Researcher: The starting design is an 83-residue minibinder against SarZ, a bacterial HTH-type transcriptional regulator.

Target sequence: MDDLLKLDKQLCFSVYVLHREIMQQYRTILEEIDLTYPQYITMMALWENDEQTVNQLGAKLFLDNGTLTPLLKRLETKALLTRTRSKEDERVVKVQLTAQGLQLKEKASCVPMQIFEALKLDYADMVQLKALAEKIVHNVGNS

Starting binder: GEDARIEHKYREFLMLQGHLVVEDPNGTPASARSTLATAARVLRDMVPDNPYLQKRINELYDETLALAKKEVREARRERARQQ

Structure prediction before any mutation:
Amino acid sequence: MDDLLKLDKQLCFSVYVLHREIMQQYRTILEEIDLTYPQYITMMALWENDEQTVNQLGAKLFLDNGTLTPLLKRLETKALLTRTRSKEDERVVKVQLTAQGLQLKEKASCVPMQIFEALKLDYADMVQLKALAEKIVHNVGNS
Amino acid sequence: GEDARIEHKYREFLMLQGHLVVEDPNGTPASARSTLATAARVLRDMVPDNPYLQKRINELYDETLALAKKEVREARRERARQQ
């Protein structure tokens, strides 16, 4: 009887290792622009649509407010964004890029190519990986 | 050579960016142009002193943009047909 509990037979362990490797590559790449990966994806969300609420950002990034709030405080300390309570509802916090935060987008524009190169996959494999990851997330999130 | 290896990697990156626009339900020929132009600009900035790669990036941009625009139009027609 084959042993089902071997690490090299576990798909999910391979995905766990993959995640750690990708984060390590991002850490090296993002050092040049002084961002962590969570900070980088937060900035990307704001570069796409500025002036979001903390709740909107959390939903987009799959982060709860307990994780997101300290992250935003650090980005504010770096002068990349500001946080302002809404006058209409003090429980709502709006997040807006500074000029410095907007300018960082230009320095960050090389990151997608740098990570693509670091992963050493051709585009077809990258496309397949993205599709499978999204399929699993979609299936699990809809149950 | 080294230039050929780099050129191949740049082609693969541009193809990926084009595919991501095609995959986007809101992708348009205009968004394909904007996306690929930005990607090509990033690539040119990575090799500022290499006239060969500068020329090849511009040619690869033209090729991948034409393909991406064609595929975006086909994807939108196919989605409309399936309704």
């Amino acid at each position: 009887m084959d042993d089902l509990l071997k690490l090299d037979k576990q798909l999910c362990f391979s995905v766990y290792v993959l995640h750690r490797e990708i984060m390590q590559q991002y850490r090296t790449i993002l050092e040049e622009i002084d961002l962590t990966y969570p900070q980088y994806i937060t900035m990307m969300a704001l570069w796409e649509n500025d002036e979001q609420t903390v709740n909107q950002l959390g939903a987009k990034l799959f982060l709860d407010n307990g994780t997101l709030t300290p992250l935003l405080k650090r980005l504010e300390t770096k002068a990349l964004l500001t946080r302002t309570r809404s006058k209409e509802d003090e429980r709502v916090v709006k997040v807006q890029l500074t000029a410095q935060g907007l300018q960082l987008k230009e320095k960050a524009s090389c990151v997608p190519m740098q990570i693509f190169e670091a992963l050493k996959l051709d585009y077809a494999d990258m496309v397949q990986l993205k599709a499978l990851a999204e399929k699993i997330v979609h299936n699990v999130g809809n149950s | 050579g080294e230039d050929a290896r780099i050129e191949h990697k740049y082609r693969e990156f541009l193809m990926l960016q084009g595919h991501l626009v095609v995959e986007d339900p809101n992708g348009t020929p205009a968004s394909a142009r904007s996306t690929l132009a930005t990607a090509a600009r990033v690539l040119r900035d990575m090799v500022p002193d290499n006239p060969y790669l500068q020329k090849r990036i511009n040619e690869l941009y033209d090729e991948t943009l034409a393909l991406a625009k064609k595929e975006v139009r086909e994807a939108r027609r196919e989605r409309a047909r399936q309704q």

How does the binder sit?

Modeller: All structures and binding changes here are computed predictions, not laboratory measurements. Binder helix 1 lays F13 against target P112, M113 and F116, and L16 against target F116 and Y123. Farther along, binder H19 meets target V127, and binder L20 and E23 meet target K130. Helix 2 sets V42 against target S109 and C110, and L43 and M46 against target M113.

Researcher: With that as the reference, what does F13W/L16V do to the binder?

Modeller: It is expected to hurt. Both original residues rest on target F116, and the mutant has no reliable placement. Enlarging one side chain while shortening its neighbour may spoil their shared fit.

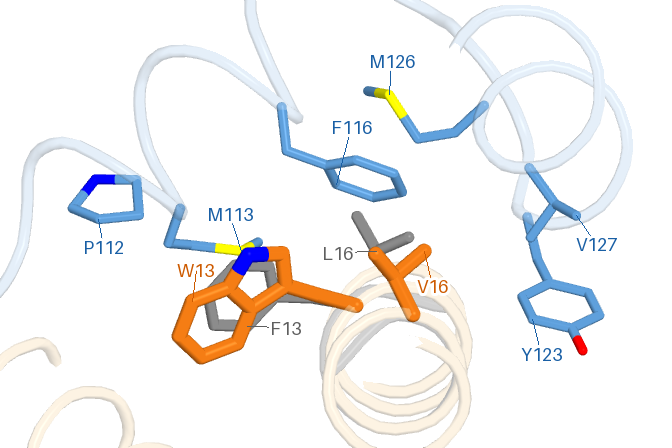
F13W/L16V near target M113, F116 and Y123, with old side chains gray, new ones orange and target residues blue. The close-ups each come from a single predicted structure, whose polar contacts are dashed; some don't hold up in repeat predictions, and the text doesn't count them.

Researcher: And E12T/F13L/L16M/L43A?

Modeller: That is expected to hurt badly. Between them, the original residues cover target P112, M113, F116, D122 and Y123. The mutant's pose is uncertain, and no single replacement can take the blame.

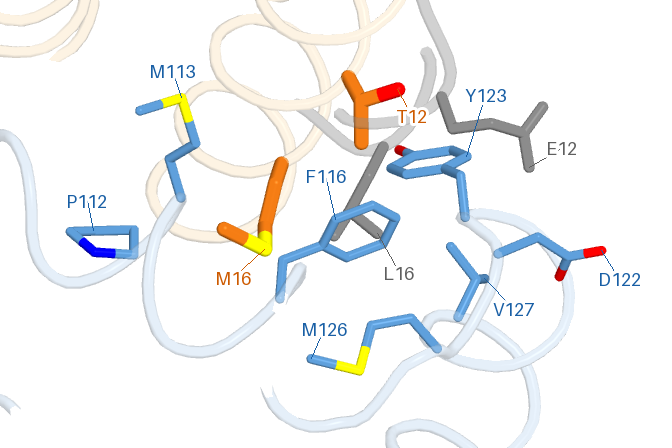
L16M and E12T near target F116, D122 and Y123.

Researcher: What about F13M alone?

Modeller: Even alone, it is expected to hurt greatly. Methionine is hydrophobic too, yet no dependable complex emerges. I infer that target P112, M113 and F116 suit a flat, rigid ring better than a flexible chain.

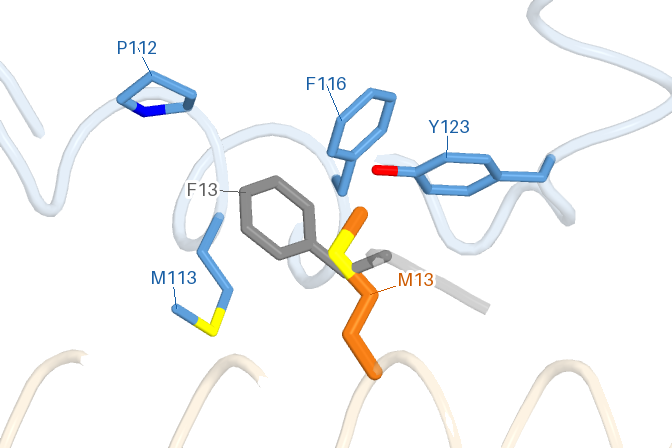
F13M beside target P112, M113 and F116.

Researcher: How does E23M/L60M fare?

Modeller: Little change is expected, so the reference stays. Binder E23 gives up a salt bridge to target K130 but also escapes the like charge of target E134, and these effects may cancel. Position 60, in helix 3, has no lasting target contact either way.

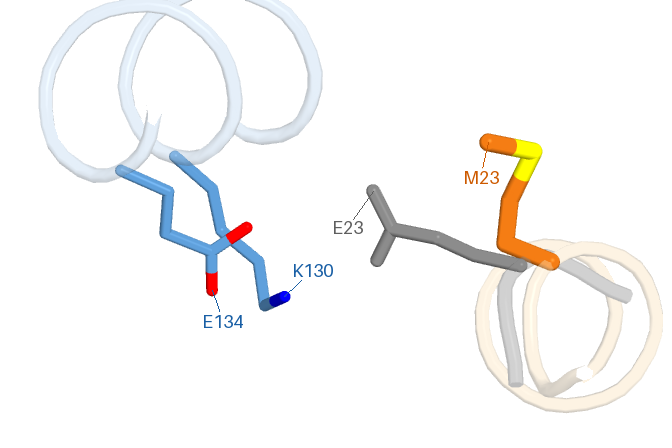
E23M with target K130 and E134.

Researcher: What happens with L16W?

Modeller: This one is expected to help, and it becomes the reference. Tryptophan keeps leucine's contacts with target F116 and Y123 and extends to M126, V127 and K130, while binder H19 picks up target Y123. The broad indole appears to cover a largely nonpolar surface beyond leucine's reach.

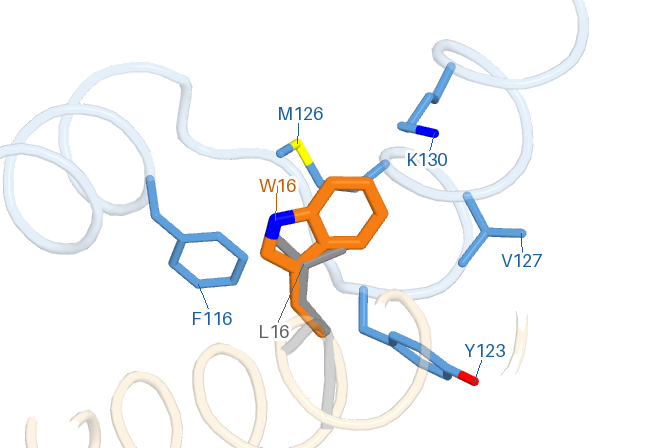
L16W among target F116, Y123, M126, V127 and K130.

Researcher: On that background, what about M15T/H19L/L20W/M46L?

Modeller: The combination is expected to hurt severely. In the reference, these positions touch target Y123, V127, K130 and M113, spanning much of the site. The mutant cannot be placed with confidence, so the cause is unresolved.

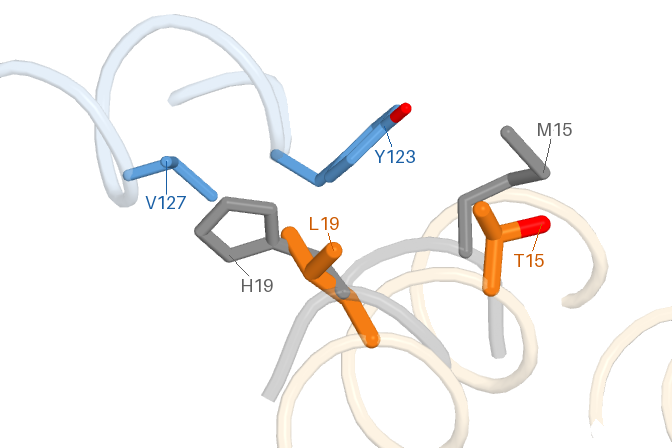
H19L and M15T beside target Y123 and V127.

Researcher: And H19F?

Modeller: It is expected to be about neutral, and histidine stays. Phenylalanine lies against the same target residues, Y123 and V127, which suggests that either flat ring can supply this packing.

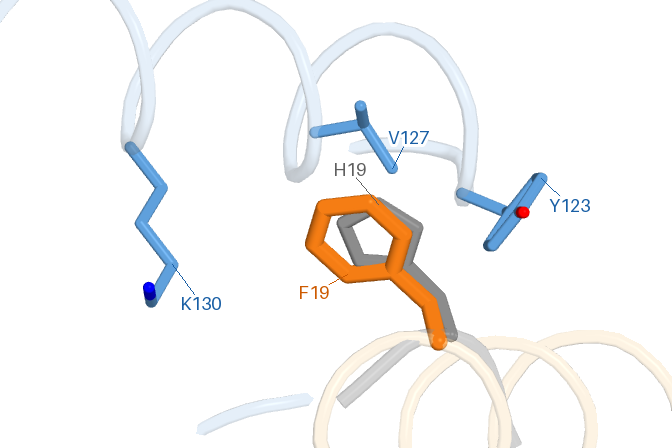
H19F near target Y123, V127 and K130.

Researcher: What does E12Q/L60N do?

Modeller: The pair is expected to help, and both replacements carry forward. Glutamine retains the packing against target F116 and Y123 and the hydrogen bond to the Y123 backbone, while removing a negative charge beside target D122. Relief of repulsion is the likely reason, since position 60 remains off the interface, but neither replacement is isolated.

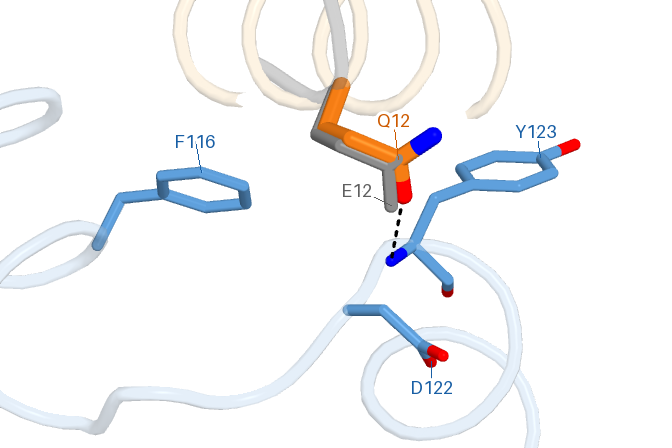
E12Q with target F116, D122 and Y123.

Researcher: How about Y10Q/F13Y/Q17M/R41H?

Modeller: This mutant is expected to hurt a great deal. Binder position 10 loses target M113, and position 17 loses a faint touch on target P112. Y13 preserves the ring's contacts and adds a hydrogen bond to the target M113 backbone, while position 41 has no regular partner before or after. Lost packing or the cost of burying a hydroxyl could contribute; an extra hydrogen bond does not guarantee a gain.

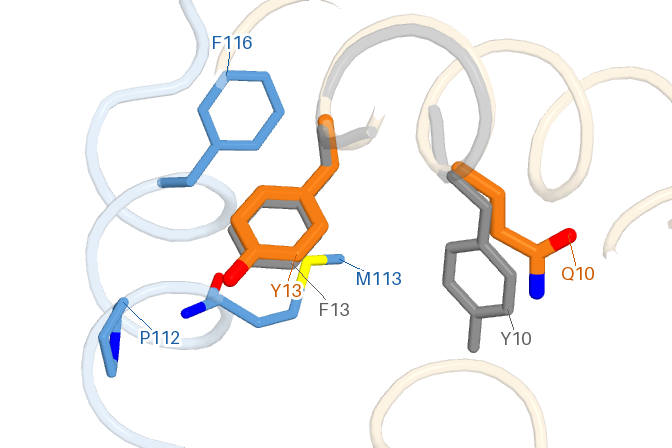
F13Y and Y10Q near target P112, M113 and F116.

Researcher: And K9L/F13V/R41M/V42L?

Modeller: Those are expected to hurt heavily, and no trustworthy pose results. Leucine cannot make the salt bridge that binder K9 forms with target E117 in the reference, and valine lacks the reach of F13. Either may matter, as may altering binder V42 against target S109 and C110.

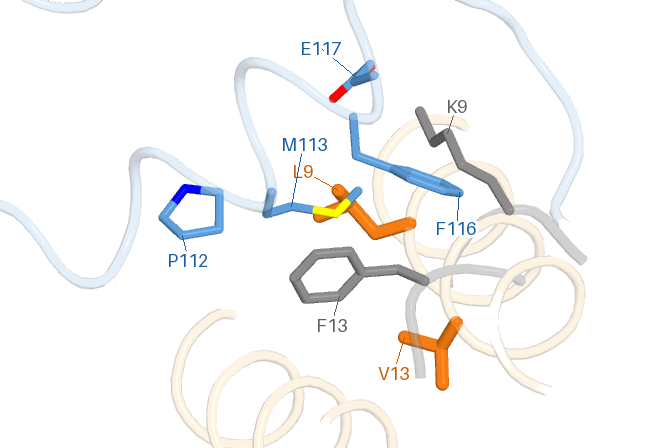
K9L and F13V, laid onto the earlier design's pose, near target M113, F116 and E117.

Researcher: What comes of A66K?

Modeller: Essentially no difference is expected, and it is not kept. Neither side chain at this helix 3 position engages the target. A salt bridge appears elsewhere, between binder R41 and target E106, without evident benefit.

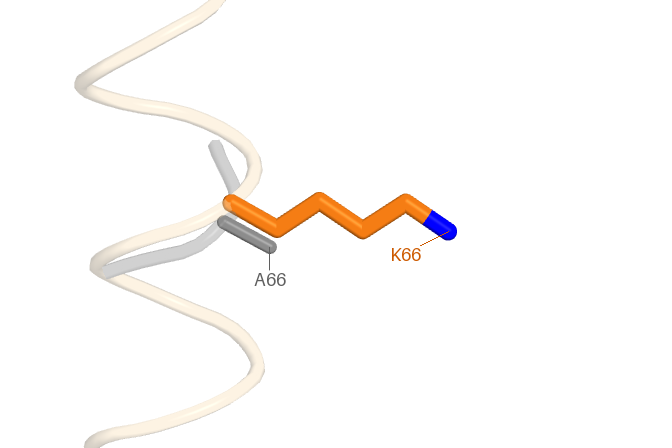
A66K, with no target residue near enough to draw.

Researcher: What about W16F/A37R/A40R/T64V?

Modeller: It is expected to hurt substantially. Phenylalanine still meets target F116, Y123, M126 and V127 but no longer reaches K130. The smaller ring may be responsible, although the other replacements, all off the interface, could disturb the binder's own fold.

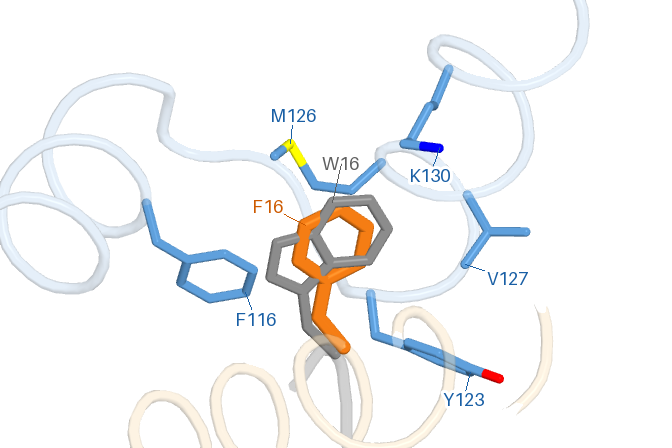
W16F among target F116, Y123, M126, V127 and K130.

Researcher: And Q17V?

Modeller: Valine there is expected to hurt. Glutamine only grazes target P112, so losing that contact explains little. One possibility is that a beta-branched side chain sits poorly in helix 1.

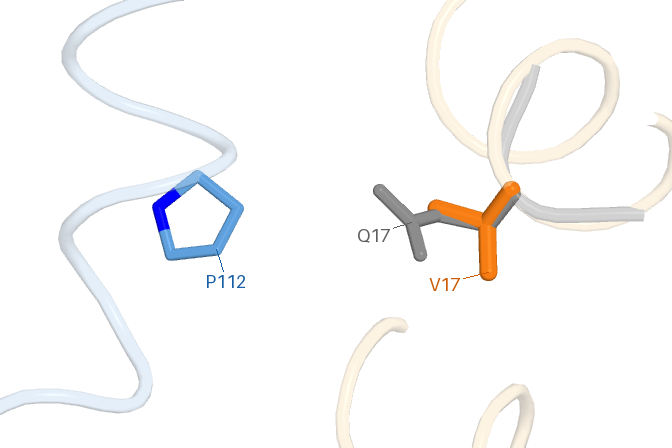
Q17V beside target P112.

Researcher: How does Q17M/M46R/T64V/L67Q compare?

Modeller: Together they are expected to help, and this mutant becomes the reference. R46 still lies against target M113 and adds a salt bridge to target E117, while the other new residues make no persistent target contact. Arginine's long aliphatic stem and charged tip plausibly suit this edge of the hydrophobic patch, though its contribution cannot be separated from the rest.

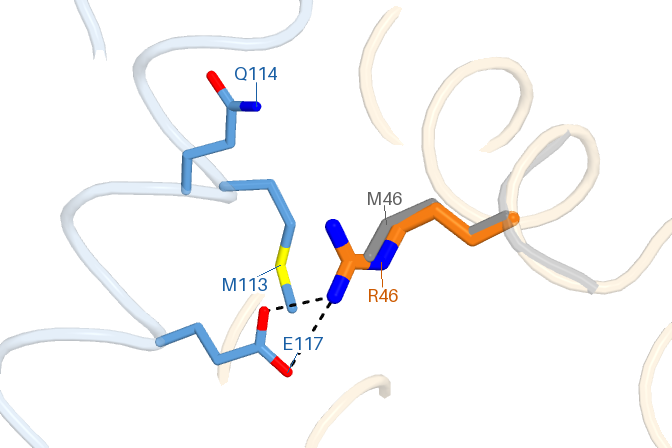
M46R near target M113, Q114 and E117.

Researcher: From there, what does Q12M/L20Q/L43P/R46K do?

Modeller: It is expected to hurt sharply, leaving the binder's placement unclear. Methionine cannot reproduce the side-chain hydrogen bonding of Q12, whose partner is the target Y123 backbone, and proline may break helix 2 where it meets target M113. The other replacements alter residues touching target K130 and E117, so several causes are possible.

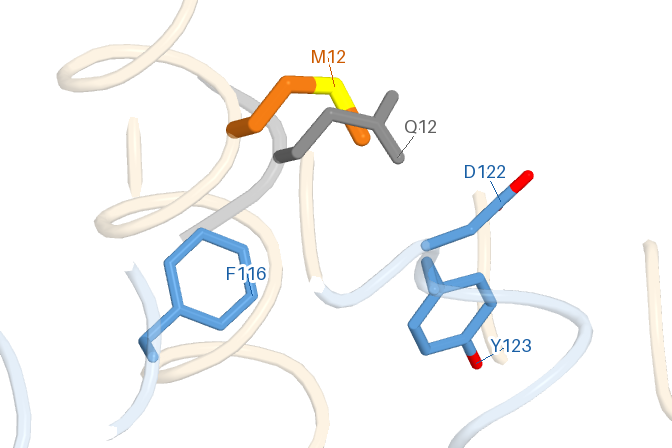
Q12M with target F116, D122 and Y123.

Researcher: What about F13R?

Modeller: That replacement is expected to hurt severely. No convincing arrangement is predicted, probably because it removes the ring and brings a charge to the nonpolar surface of target P112, M113 and F116.

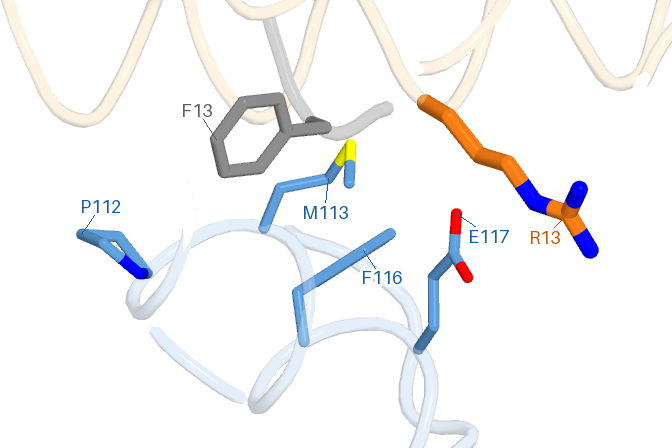
F13R near target P112, M113, F116 and E117.

Researcher: And H19L by itself?

Modeller: Leucine is expected to hurt greatly. It retains target Y123 but loses V127, and binder E23 no longer lies close to target E134. Since histidine and phenylalanine both span Y123 and V127, a ring's shape seems to matter more here than hydrophobicity.

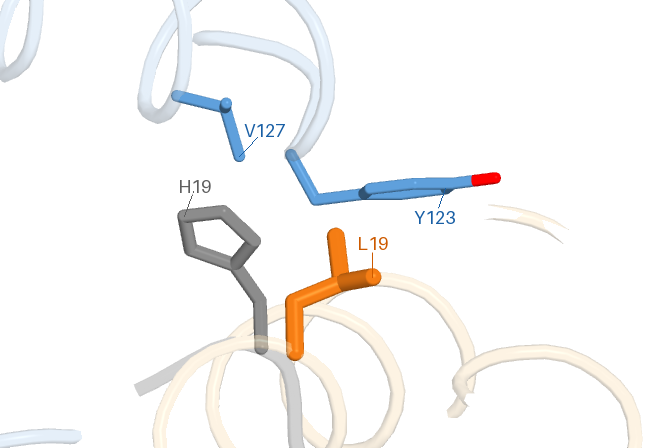
H19L beside target Y123 and V127.

Researcher: Which design is best overall?

Modeller: The one carrying E12Q/L16W/Q17M/M46R/L60N/T64V/L67Q. Together these are expected to help greatly relative to the start, and the interface is predicted with confidence.

Final binder: GEDARIEHKYRQFLMWMGHLVVEDPNGTPASARSTLATAARVLRDRVPDNPYLQKRINENYDEVLAQAKKEVREARRERARQQ

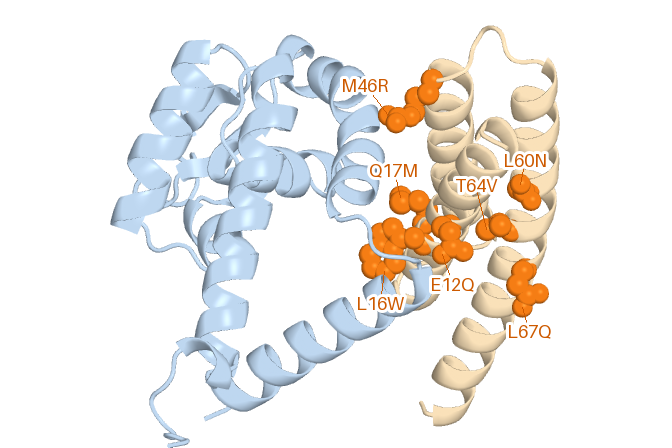
The whole final complex, with the target pale blue, the binder pale orange and side chains that differ from the start as orange spheres.

Researcher: So what does this target want from a binder?

Modeller: The predictions favor a row of rings along binder helix 1. Position 13 prefers phenylalanine against target P112, M113 and F116. Position 16 prefers tryptophan, stretching from target F116 to M126, V127 and K130. Position 19 accepts histidine or phenylalanine across target Y123 and V127.

Around that core, the evidence comes from combined replacements and is less certain. It favors neutral, hydrogen-bonding glutamine at binder position 12 near target D122, and long positive side chains at 9 and 46 that touch target M113 while pairing with E117. Binder Y10 and L43 complete the packing around target M113.

The predictions argue against leucine at 19, valine at 17 and, more tentatively, a smaller ring at 16. Most consistently, they disfavor replacing binder F13: every mutant that does so is expected to hurt.